# Substitutions in a nanobody against a DUF4258 domain-containing protein

The starting design is a nanobody that meets its target, a DUF4258 domain-containing protein, mainly through CDR2 and CDR3. All structures and changes in binding described here are computed predictions, not measurements.

Target: MDIEKIRDKIRKGQYRLTVHAAIRSKERGITTGDMEAAILNGEIIEEYPNDKPFPSYLIYGHTLSGLPLHVVCSLAPISDIITLYLPDEKKWIDYKVRRKE

Starting design: DVQLVESGGGLVQPGGSLRLSCAASGRTFDIYPMGWFRQAPGKEREFIGAILYDFGETYYAVSEKGRFTISRDNSKNTLYLQMNSLRPEDTAVYYCAALLLDDYEDSPVGDYYWGQGTLVTVSS

Structure prediction before any mutation:
Amino acid sequence: MDIEKIRDKIRKGQYRLTVHAAIRSKERGITTGDMEAAILNGEIIEEYPNDKPFPSYLIYGHTLSGLPLHVVCSLAPISDIITLYLPDEKKWIDYKVRRKE
Amino acid sequence: DVQLVESGGGLVQPGGSLRLSCAASGRTFDIYPMGWFRQAPGKEREFIGAILYDFGETYYAVSEKGRFTISRDNSKNTLYLQMNSLRPEDTAVYYCAALLLDDYEDSPVGDYYWGQGTLVTVSS
């Protein structure tokens, strides 16, 4: 999967936050600008081709203040922003590689 | 937490119809994608279709187009599966599911809340 396809949607404003993602963004202090920055500066670290109804992707990037951020989103016809969170060091090696257990 | 309870299963003759219900409780019903799956004896759980919660769009697995219809009633926190023209091959335990969107960190795929299932038997 080429992340530039997702980034293109972001640059054009062709995305929508689910109600869930919007709530979590507010609860976690993550702005729309932070989410956009993380997608534009980040990389896909996991793919979920069997997610229903559409495949989704986990992007690791950084907020505007430099904090690590994970964003889960789909691609077509516009990008749905499914959820986002600050990754837990206990669950990820270098915020990129999922720890076993 | 979301709790899901399926109902409406039973014995039906080939060609018949049946409507399954999934009563949801817990967090707001409209913030989770909801869907239906089924598992026939000796087979893996199969995706039937889903409804996108805040967008209202329905999406069906290609194999089930035309016979099954998913709908919901947000005032009752209930998801429905209308099944028409039933065949013996539709015999399965039918499951309602809600995607648990926060669990990507704990699981390599989005996790689900599952109901206990309701048995549908299509037999003459």

Residues are numbered sequentially along each chain, not by an antibody scheme. In CDR2, Asp54 hydrogen-bonds to the backbone of target Val19, Phe55 and Glu57 meet target Arg16, and Leu52 and Tyr59 rest on target Pro53. In CDR3, Asp102 engages target His20 and Arg24, Tyr104 lies against target Tyr48 and Val72, and the following residues reach target Lys91 and Arg98.

Each round alters the parent sequence, meaning the best design so far.

## Round 1: Gly110→Val

Q: Is Gly110→Val predicted to make this nanobody a weaker binder?

A: Yes, weaker. Gly110 in CDR3 only grazes target Asp51. The variant cannot be placed reliably, so contacts offer no explanation. The parent sequence stays.

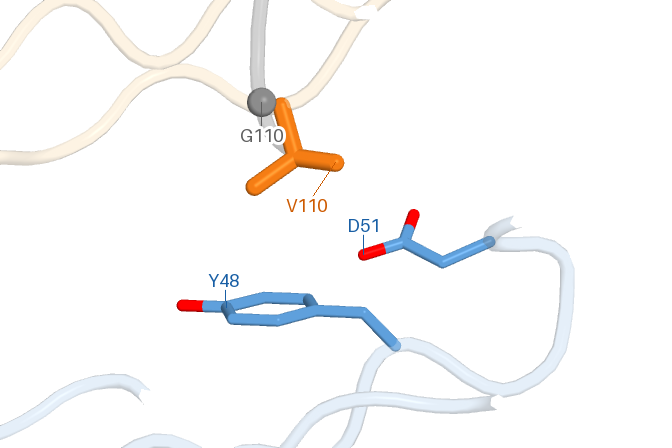
Gly110→Val near target Tyr48 and Asp51, with the old residue gray, the new one orange and target residues blue. Each close-up shows one of several predicted models, with close polar atoms joined by dashes; some don't hold up in repeat predictions, and the text doesn't count them.

## Round 2: Val109→Arg

Q: In the model, does Val109→Arg tighten or loosen the complex?

A: Neither; it is about the same. Val109 in CDR3 brushes target Tyr48 and Asp51. Arginine settles against that tyrosine, and binder Tyr104 gains contact with target Ile82 and Thr83, without evident benefit. Valine stays.

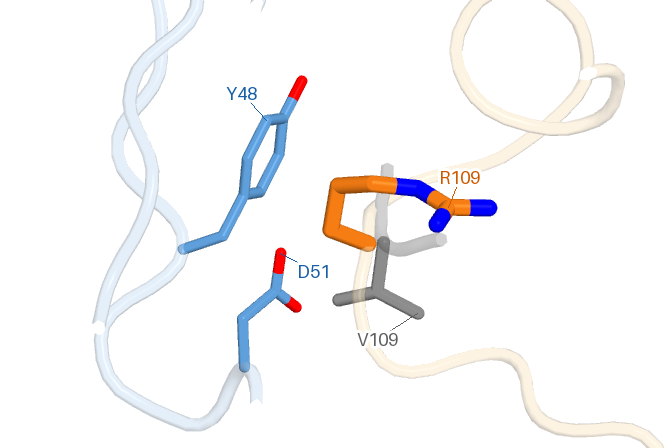
Val109→Arg with target Tyr48 and Asp51.

## Round 3: Asp111→Tyr

Q: Does Asp111→Tyr do anything to predicted binding?

A: Yes, it weakens it greatly. Asp111 in CDR3 has no lasting target contact, and the variant's placement is uncertain, leaving the loss unexplained. Aspartate stays.

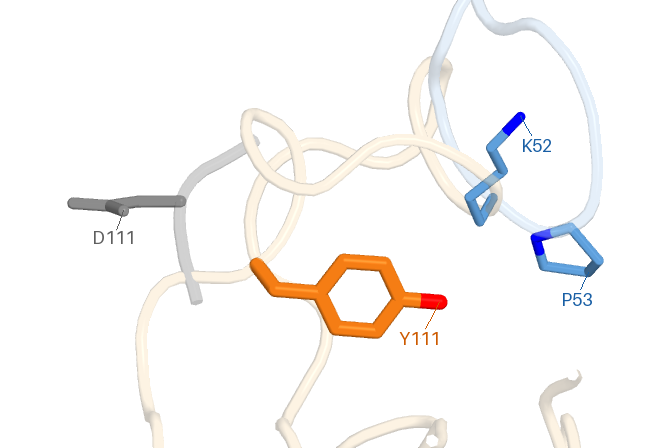
Asp111→Tyr, laid onto the parent's pose, with target Lys52 and Pro53.

## Round 4: Leu101→Ala/Gly110→Pro

Q: If the binder carried Leu101→Ala/Gly110→Pro, would its predicted binding get stronger?

A: Yes, it would. In CDR3, Leu101 leans on target His20 and Ile82, whereas alanine just reaches target Thr83. Proline, like glycine, skims target Asp51, and binder Tyr104 gains contact with target Thr83. A smaller side chain or a stiffer loop may help, but the effects cannot be separated. Both substitutions enter the parent sequence.

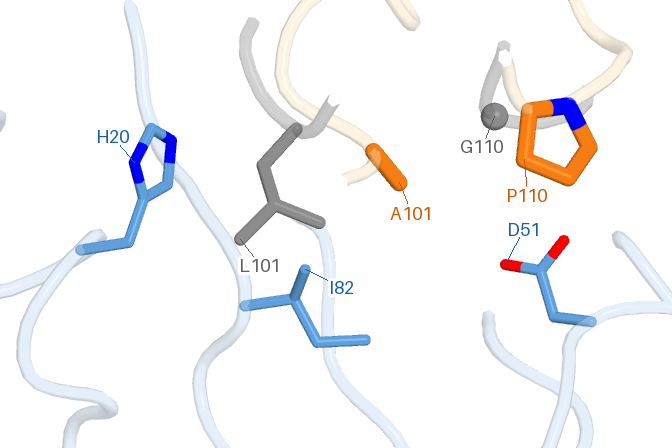
Leu101→Ala/Gly110→Pro with target His20, Asp51 and Ile82.

## Round 5: Tyr112→Phe

Q: Following Tyr112→Phe, how does the binder compare with the parent sequence?

A: It is predicted to bind worse. Tyr112 in CDR3 hydrogen-bonds to the backbone of target Lys52. Phenylalanine keeps the ring but holds no steady contact, suggesting that the hydroxyl matters. Binder Pro108 also leaves target Tyr48. Tyrosine stays.

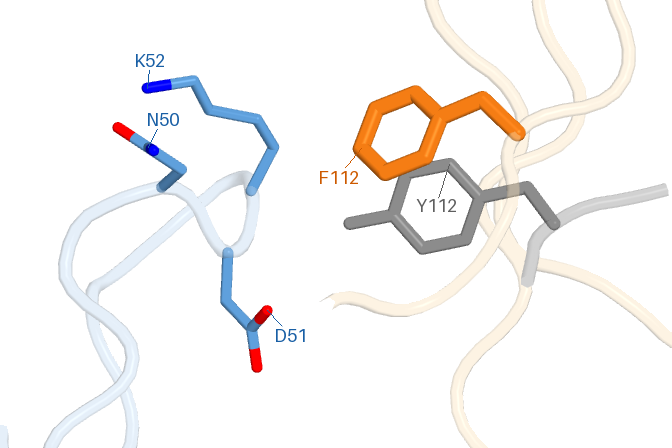
Tyr112→Phe with target Asn50, Asp51 and Lys52.

## Round 6: Asp102→Gln/Glu105→Tyr

Q: Does Asp102→Gln/Glu105→Tyr make a weaker binder in the model?

A: Yes, weaker. Neutral Gln102 keeps the hydrogen bond to target His20 but loses the salt bridge to target Arg24. Glu105 lies against target Tyr85, Lys91 and Trp92; in a shifted pose, Tyr105 instead takes binder Tyr104's place on target Tyr48 and Val72. Either CDR3 change could be responsible, and neither is kept.

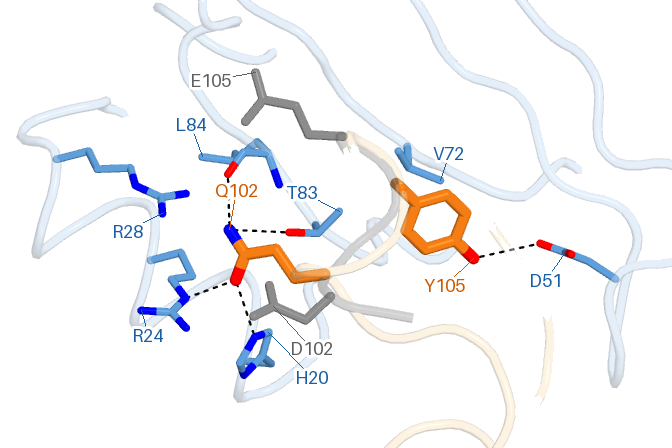
Asp102→Gln/Glu105→Tyr with target residues including His20, Arg24, Asp51 and Val72.

## Round 7: Asp30→Tyr/Leu52→Gly

Q: Does Asp30→Tyr/Leu52→Gly tighten or loosen the modelled complex?

A: It loosens it considerably. In CDR1, Tyr30 loses aspartate's faint contact with target Val19. In CDR2, Gly52 hardly reaches target Pro53, which leucine covers, and binder Phe47 also leaves that proline. Lost nonpolar packing is a plausible cause, though neither substitution is tested alone. Both are dropped.

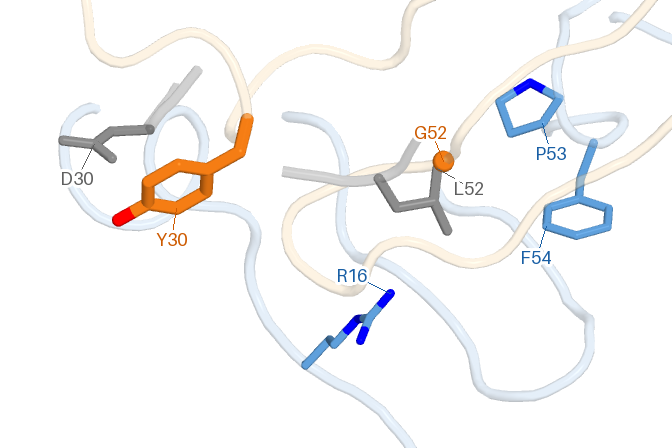
Asp30→Tyr/Leu52→Gly with target Arg16, Pro53 and Phe54.

## Round 8: Pro33→Val

Q: Does Pro33→Val affect predicted binding at all?

A: Yes, it strengthens it greatly. Pro33 in CDR1 has no stable target contact, while valine nestles against target Pro53. Nearby, binder Asp30 hydrogen-bonds to target His20 and binder Tyr32 meets target Thr18 and Ile82, although some CDR3 contacts lapse. Valine suits a nonpolar neighbour, and removing proline may let CDR1 settle differently. Val33 joins the parent sequence.

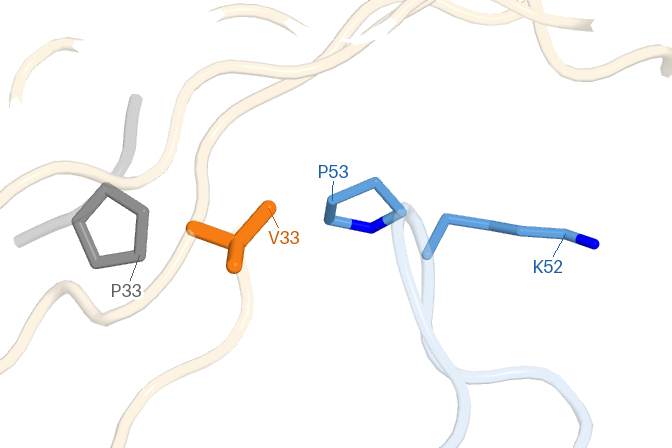
Pro33→Val with target Lys52 and Pro53.

## Round 9: Val109→Gly

Q: With Val109→Gly, would binding be expected to get stronger?

A: Yes, it would. Val109 now has no consistent target contact, and glycine only brushes target Arg98. However, binder Glu105 gains a salt bridge to target Lys91, and binder Ser107 rests on target Arg98 while trading its hydrogen bond there for one to target Arg99's backbone. Glycine's flexibility may let its neighbours fit better. It is carried forward.

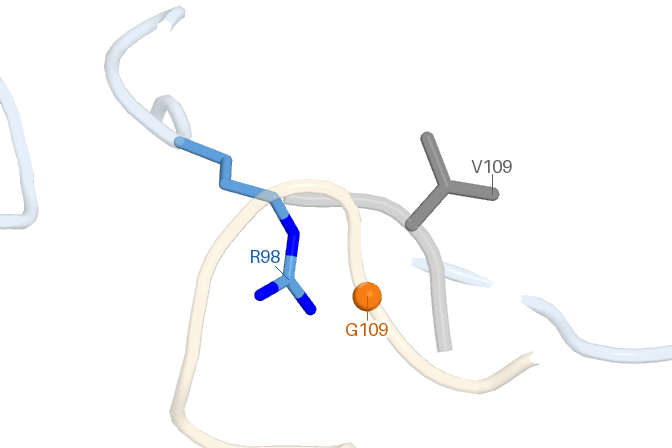
Val109→Gly with target Arg98.

## Round 10: Glu57→Gln

Q: After Glu57→Gln, how does predicted binding compare with that of the parent sequence?

A: It is worse. Glu57 forms a salt bridge with Arg16 on a target strand; similarly sized but neutral glutamine makes only a hydrogen bond. The charge probably matters, although CDR3 contacts also rearrange. Glutamate stays.

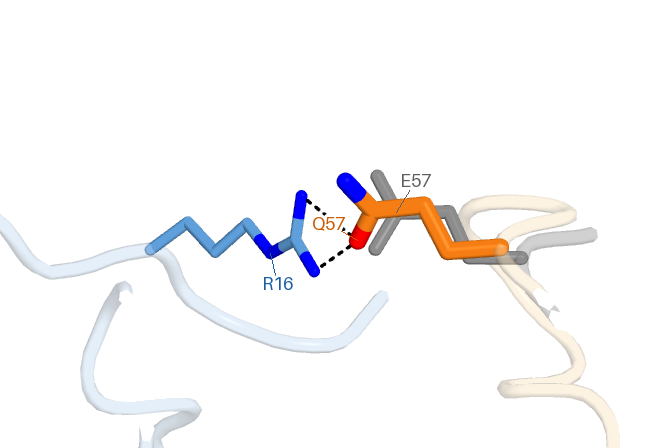
Glu57→Gln with target Arg16.

## Round 11: Glu57→Thr/Gly109→Val

Q: Is Glu57→Thr/Gly109→Val expected to make a weaker binder?

A: Yes, much weaker. Short, neutral Thr57 scarcely reaches target Arg16, losing the salt bridge. Val109 gives up glycine's light touch on target Arg98, and binder Glu105 loses its bridge to target Lys91. Rounds 9 and 10 suggest that both substitutions contribute. Neither is kept.

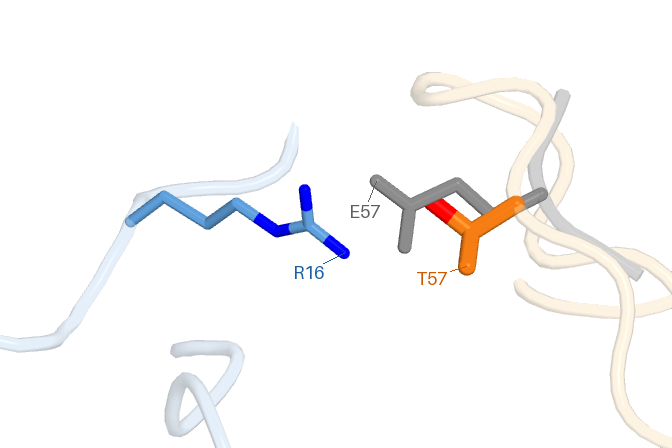
Glu57→Thr with target Arg16.

## Round 12: Glu57→Asp/Ser107→Gly

Q: In the model, does Glu57→Asp/Ser107→Gly tighten or loosen the complex?

A: Neither; it is essentially unchanged. Asp57 preserves the salt bridge to target Arg16, suggesting that charge matters more than length. Gly107 swaps serine's contacts with target Arg98 and Arg99 for a backbone hydrogen bond to the former. The parent sequence stays.

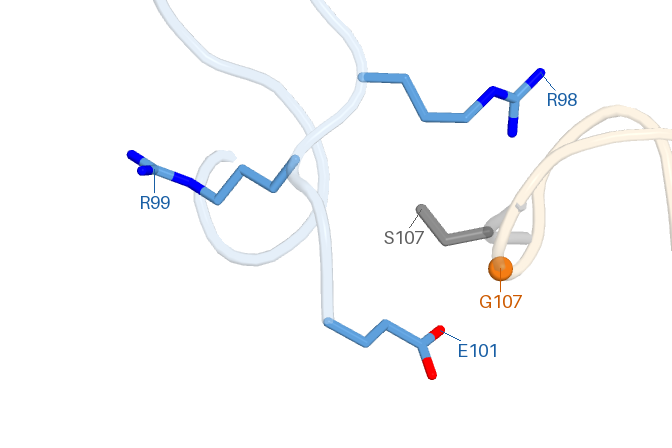
Ser107→Gly with target Arg98, Arg99 and Glu101.

## Round 13: Leu52→Arg/Ser107→Gly

Q: Does Leu52→Arg/Ser107→Gly do anything to computed binding?

A: Yes, it weakens it sharply. Arg52 abandons leucine's packing on target Pro53 and bridges to target Asp80, but brings positive charge close to target Arg16. Gly107 behaves as in round 12, so arginine is the likelier cause, though it is not tested alone. Both are dropped.

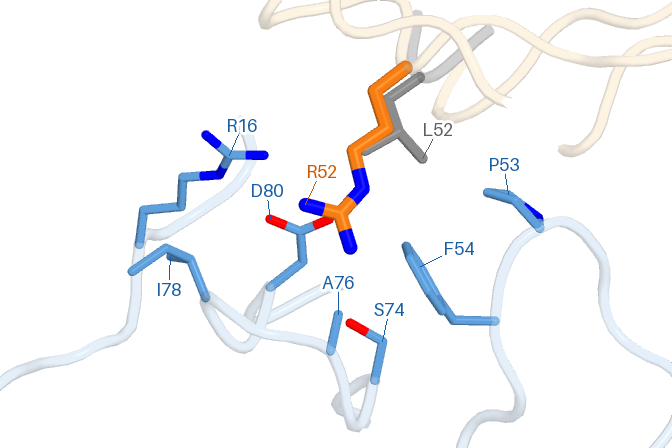
Leu52→Arg with target residues including Arg16, Pro53 and Asp80.

## Round 14: Asp54→Tyr/Tyr104→Glu

Q: If the binder carried Asp54→Tyr/Tyr104→Glu, would its modelled binding get stronger?

A: No, it would weaken greatly. Tyr54 loses aspartate's hold on target Thr18 and Val19. Glu104 leaves tyrosine's largely nonpolar site on target Tyr48, Val72 and Ile82 for target Tyr85 and Lys91, near the like charge of target Asp88. Binder Asp102 also loses its bonds to target His20 and Arg24. Either substitution could be costly, and neither is kept.

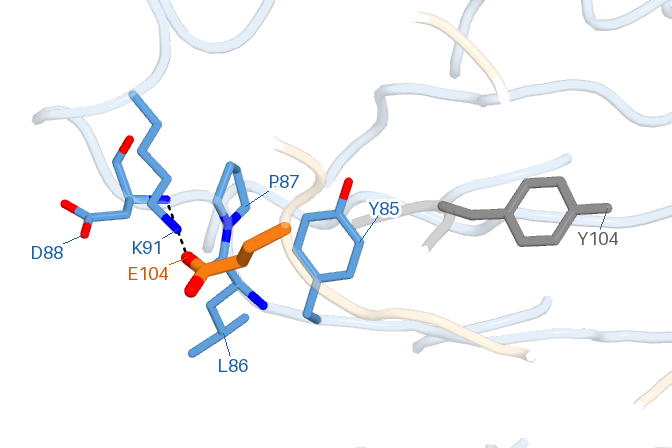
Tyr104→Glu, with the old binder laid onto the new pose, near target Tyr85, Asp88 and Lys91.

## Round 15: Asp54→Ile

Q: Following Asp54→Ile, how does the binder compare with the parent sequence?

A: It is predicted to bind far worse. Isoleucine still touches Val19 in a target helix, but its hydrocarbon side chain cannot accept the backbone hydrogen bond that aspartate does. That bond may steady the wider interface, since binder Asp102 and Glu105 also lose bonds to target His20 and Lys91, respectively. Aspartate stays.

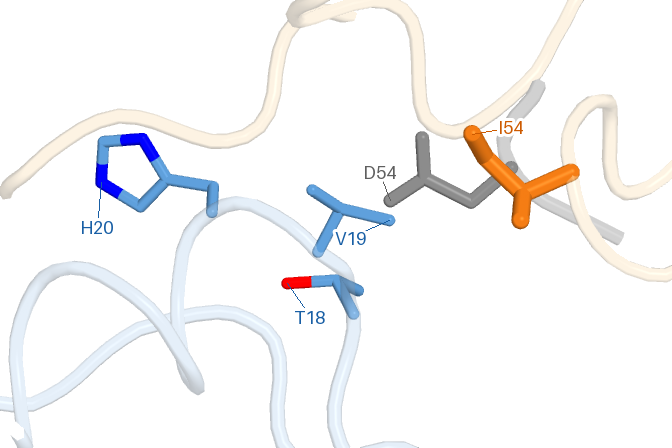
Asp54→Ile with target Thr18, Val19 and His20.

## Round 16: Phe55→His/Leu99→Tyr

Q: Does Phe55→His/Leu99→Tyr make a weaker binder in the model?

A: Yes, far weaker. Phe55 spans target Arg16, Thr18 and Asp80, while the smaller, more polar histidine retains only the arginine. In CDR3, Leu99 rests on target Asp51, but tyrosine merely skims it and target Lys52. Binder Asp102 and Tyr104 lose polar contacts too. Each substitution's share is unclear, and both are dropped.

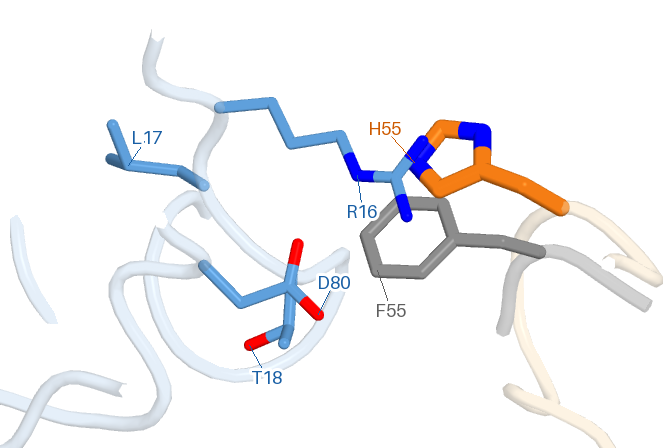
Phe55→His with target Arg16, Leu17, Thr18 and Asp80.

## Round 17: Val33→Glu

Q: Does Val33→Glu tighten or loosen the computed complex?

A: It loosens it markedly. In this parent, Val33 only grazes target Lys52 and Pro53, as does glutamate, so direct contacts explain little. A charge here may disturb nearby packing: binder Leu52 loses target Pro53, and binder Tyr112 loses its bond to target Asn50. Valine stays.

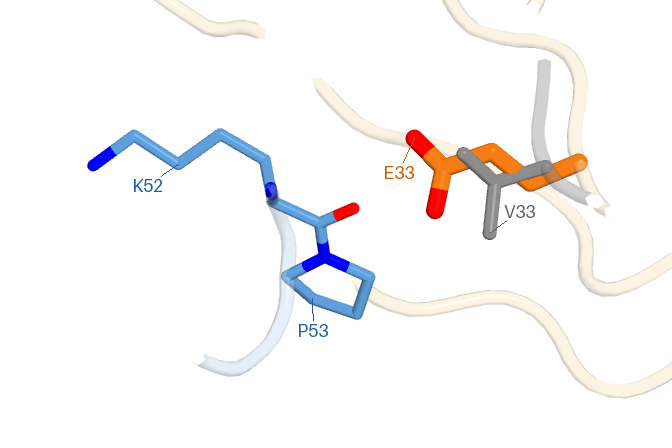
Val33→Glu with target Lys52 and Pro53.

## Round 18: Phe55→Asp

Q: Does Phe55→Asp change predicted binding at all?

A: Yes, it weakens it greatly. Asp55 forms a salt bridge with target Arg16, but binder Glu57 loses its own, and the ring's packing across target Arg16, Thr18 and Asp80 disappears. The binder seems to give up a broad contact merely to exchange one bridge for another. Phenylalanine stays.

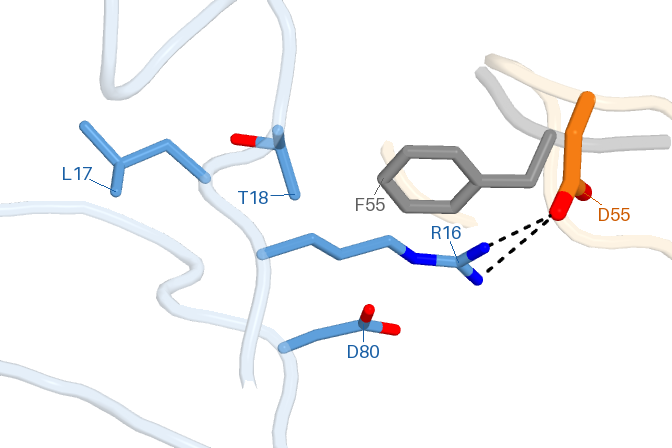
Phe55→Asp with target Arg16, Leu17, Thr18 and Asp80.

## Pro33→Val/Leu101→Ala/Val109→Gly/Gly110→Pro

The best design overall is the one from round 9. It is predicted to bind far better than the start, and its interface is modelled with confidence.

Final design: DVQLVESGGGLVQPGGSLRLSCAASGRTFDIYVMGWFRQAPGKEREFIGAILYDFGETYYAVSEKGRFTISRDNSKNTLYLQMNSLRPEDTAVYYCAALLADDYEDSPGPDYYWGQGTLVTVSS

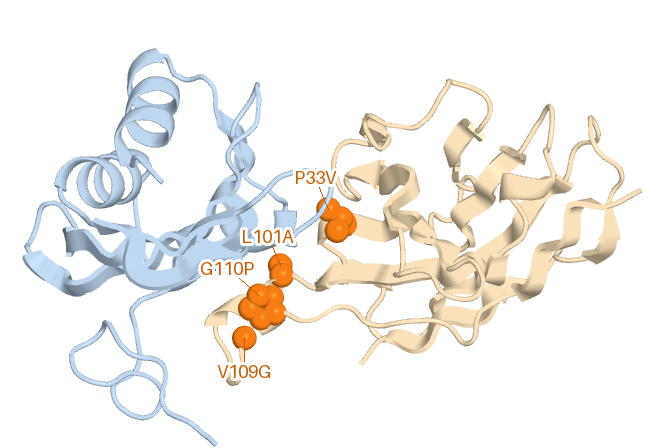
The final complex, with the target pale blue, the binder pale orange and side chains that differ from the start as orange spheres.

## What this target wants from a binder

In CDR2, the predictions favor nonpolar leucine at 52 against target Pro53, a hydrogen-bond acceptor such as aspartate at 54 for target Val19's backbone, phenylalanine at 55, and a negative charge at 57 for target Arg16. In CDR1, they prefer valine at 33 to proline or glutamate.

In CDR3, they favor keeping Asp102 beside target His20 and Arg24, Tyr104 on target Tyr48, Val72 and Ile82, and Glu105 near target Lys91, although these positions are tested only in paired substitutions. They also favor the hydroxyl of binder Tyr112, glycine at 109, and alanine at 101 together with proline at 110.

The predictions argue against adding charge at binder positions 33, 52 or 55, neutralizing 57, or placing valine at 110 or tyrosine at 111. A new salt bridge appears to be a poor trade when it costs established packing, and even residues with little target contact can change predicted binding considerably.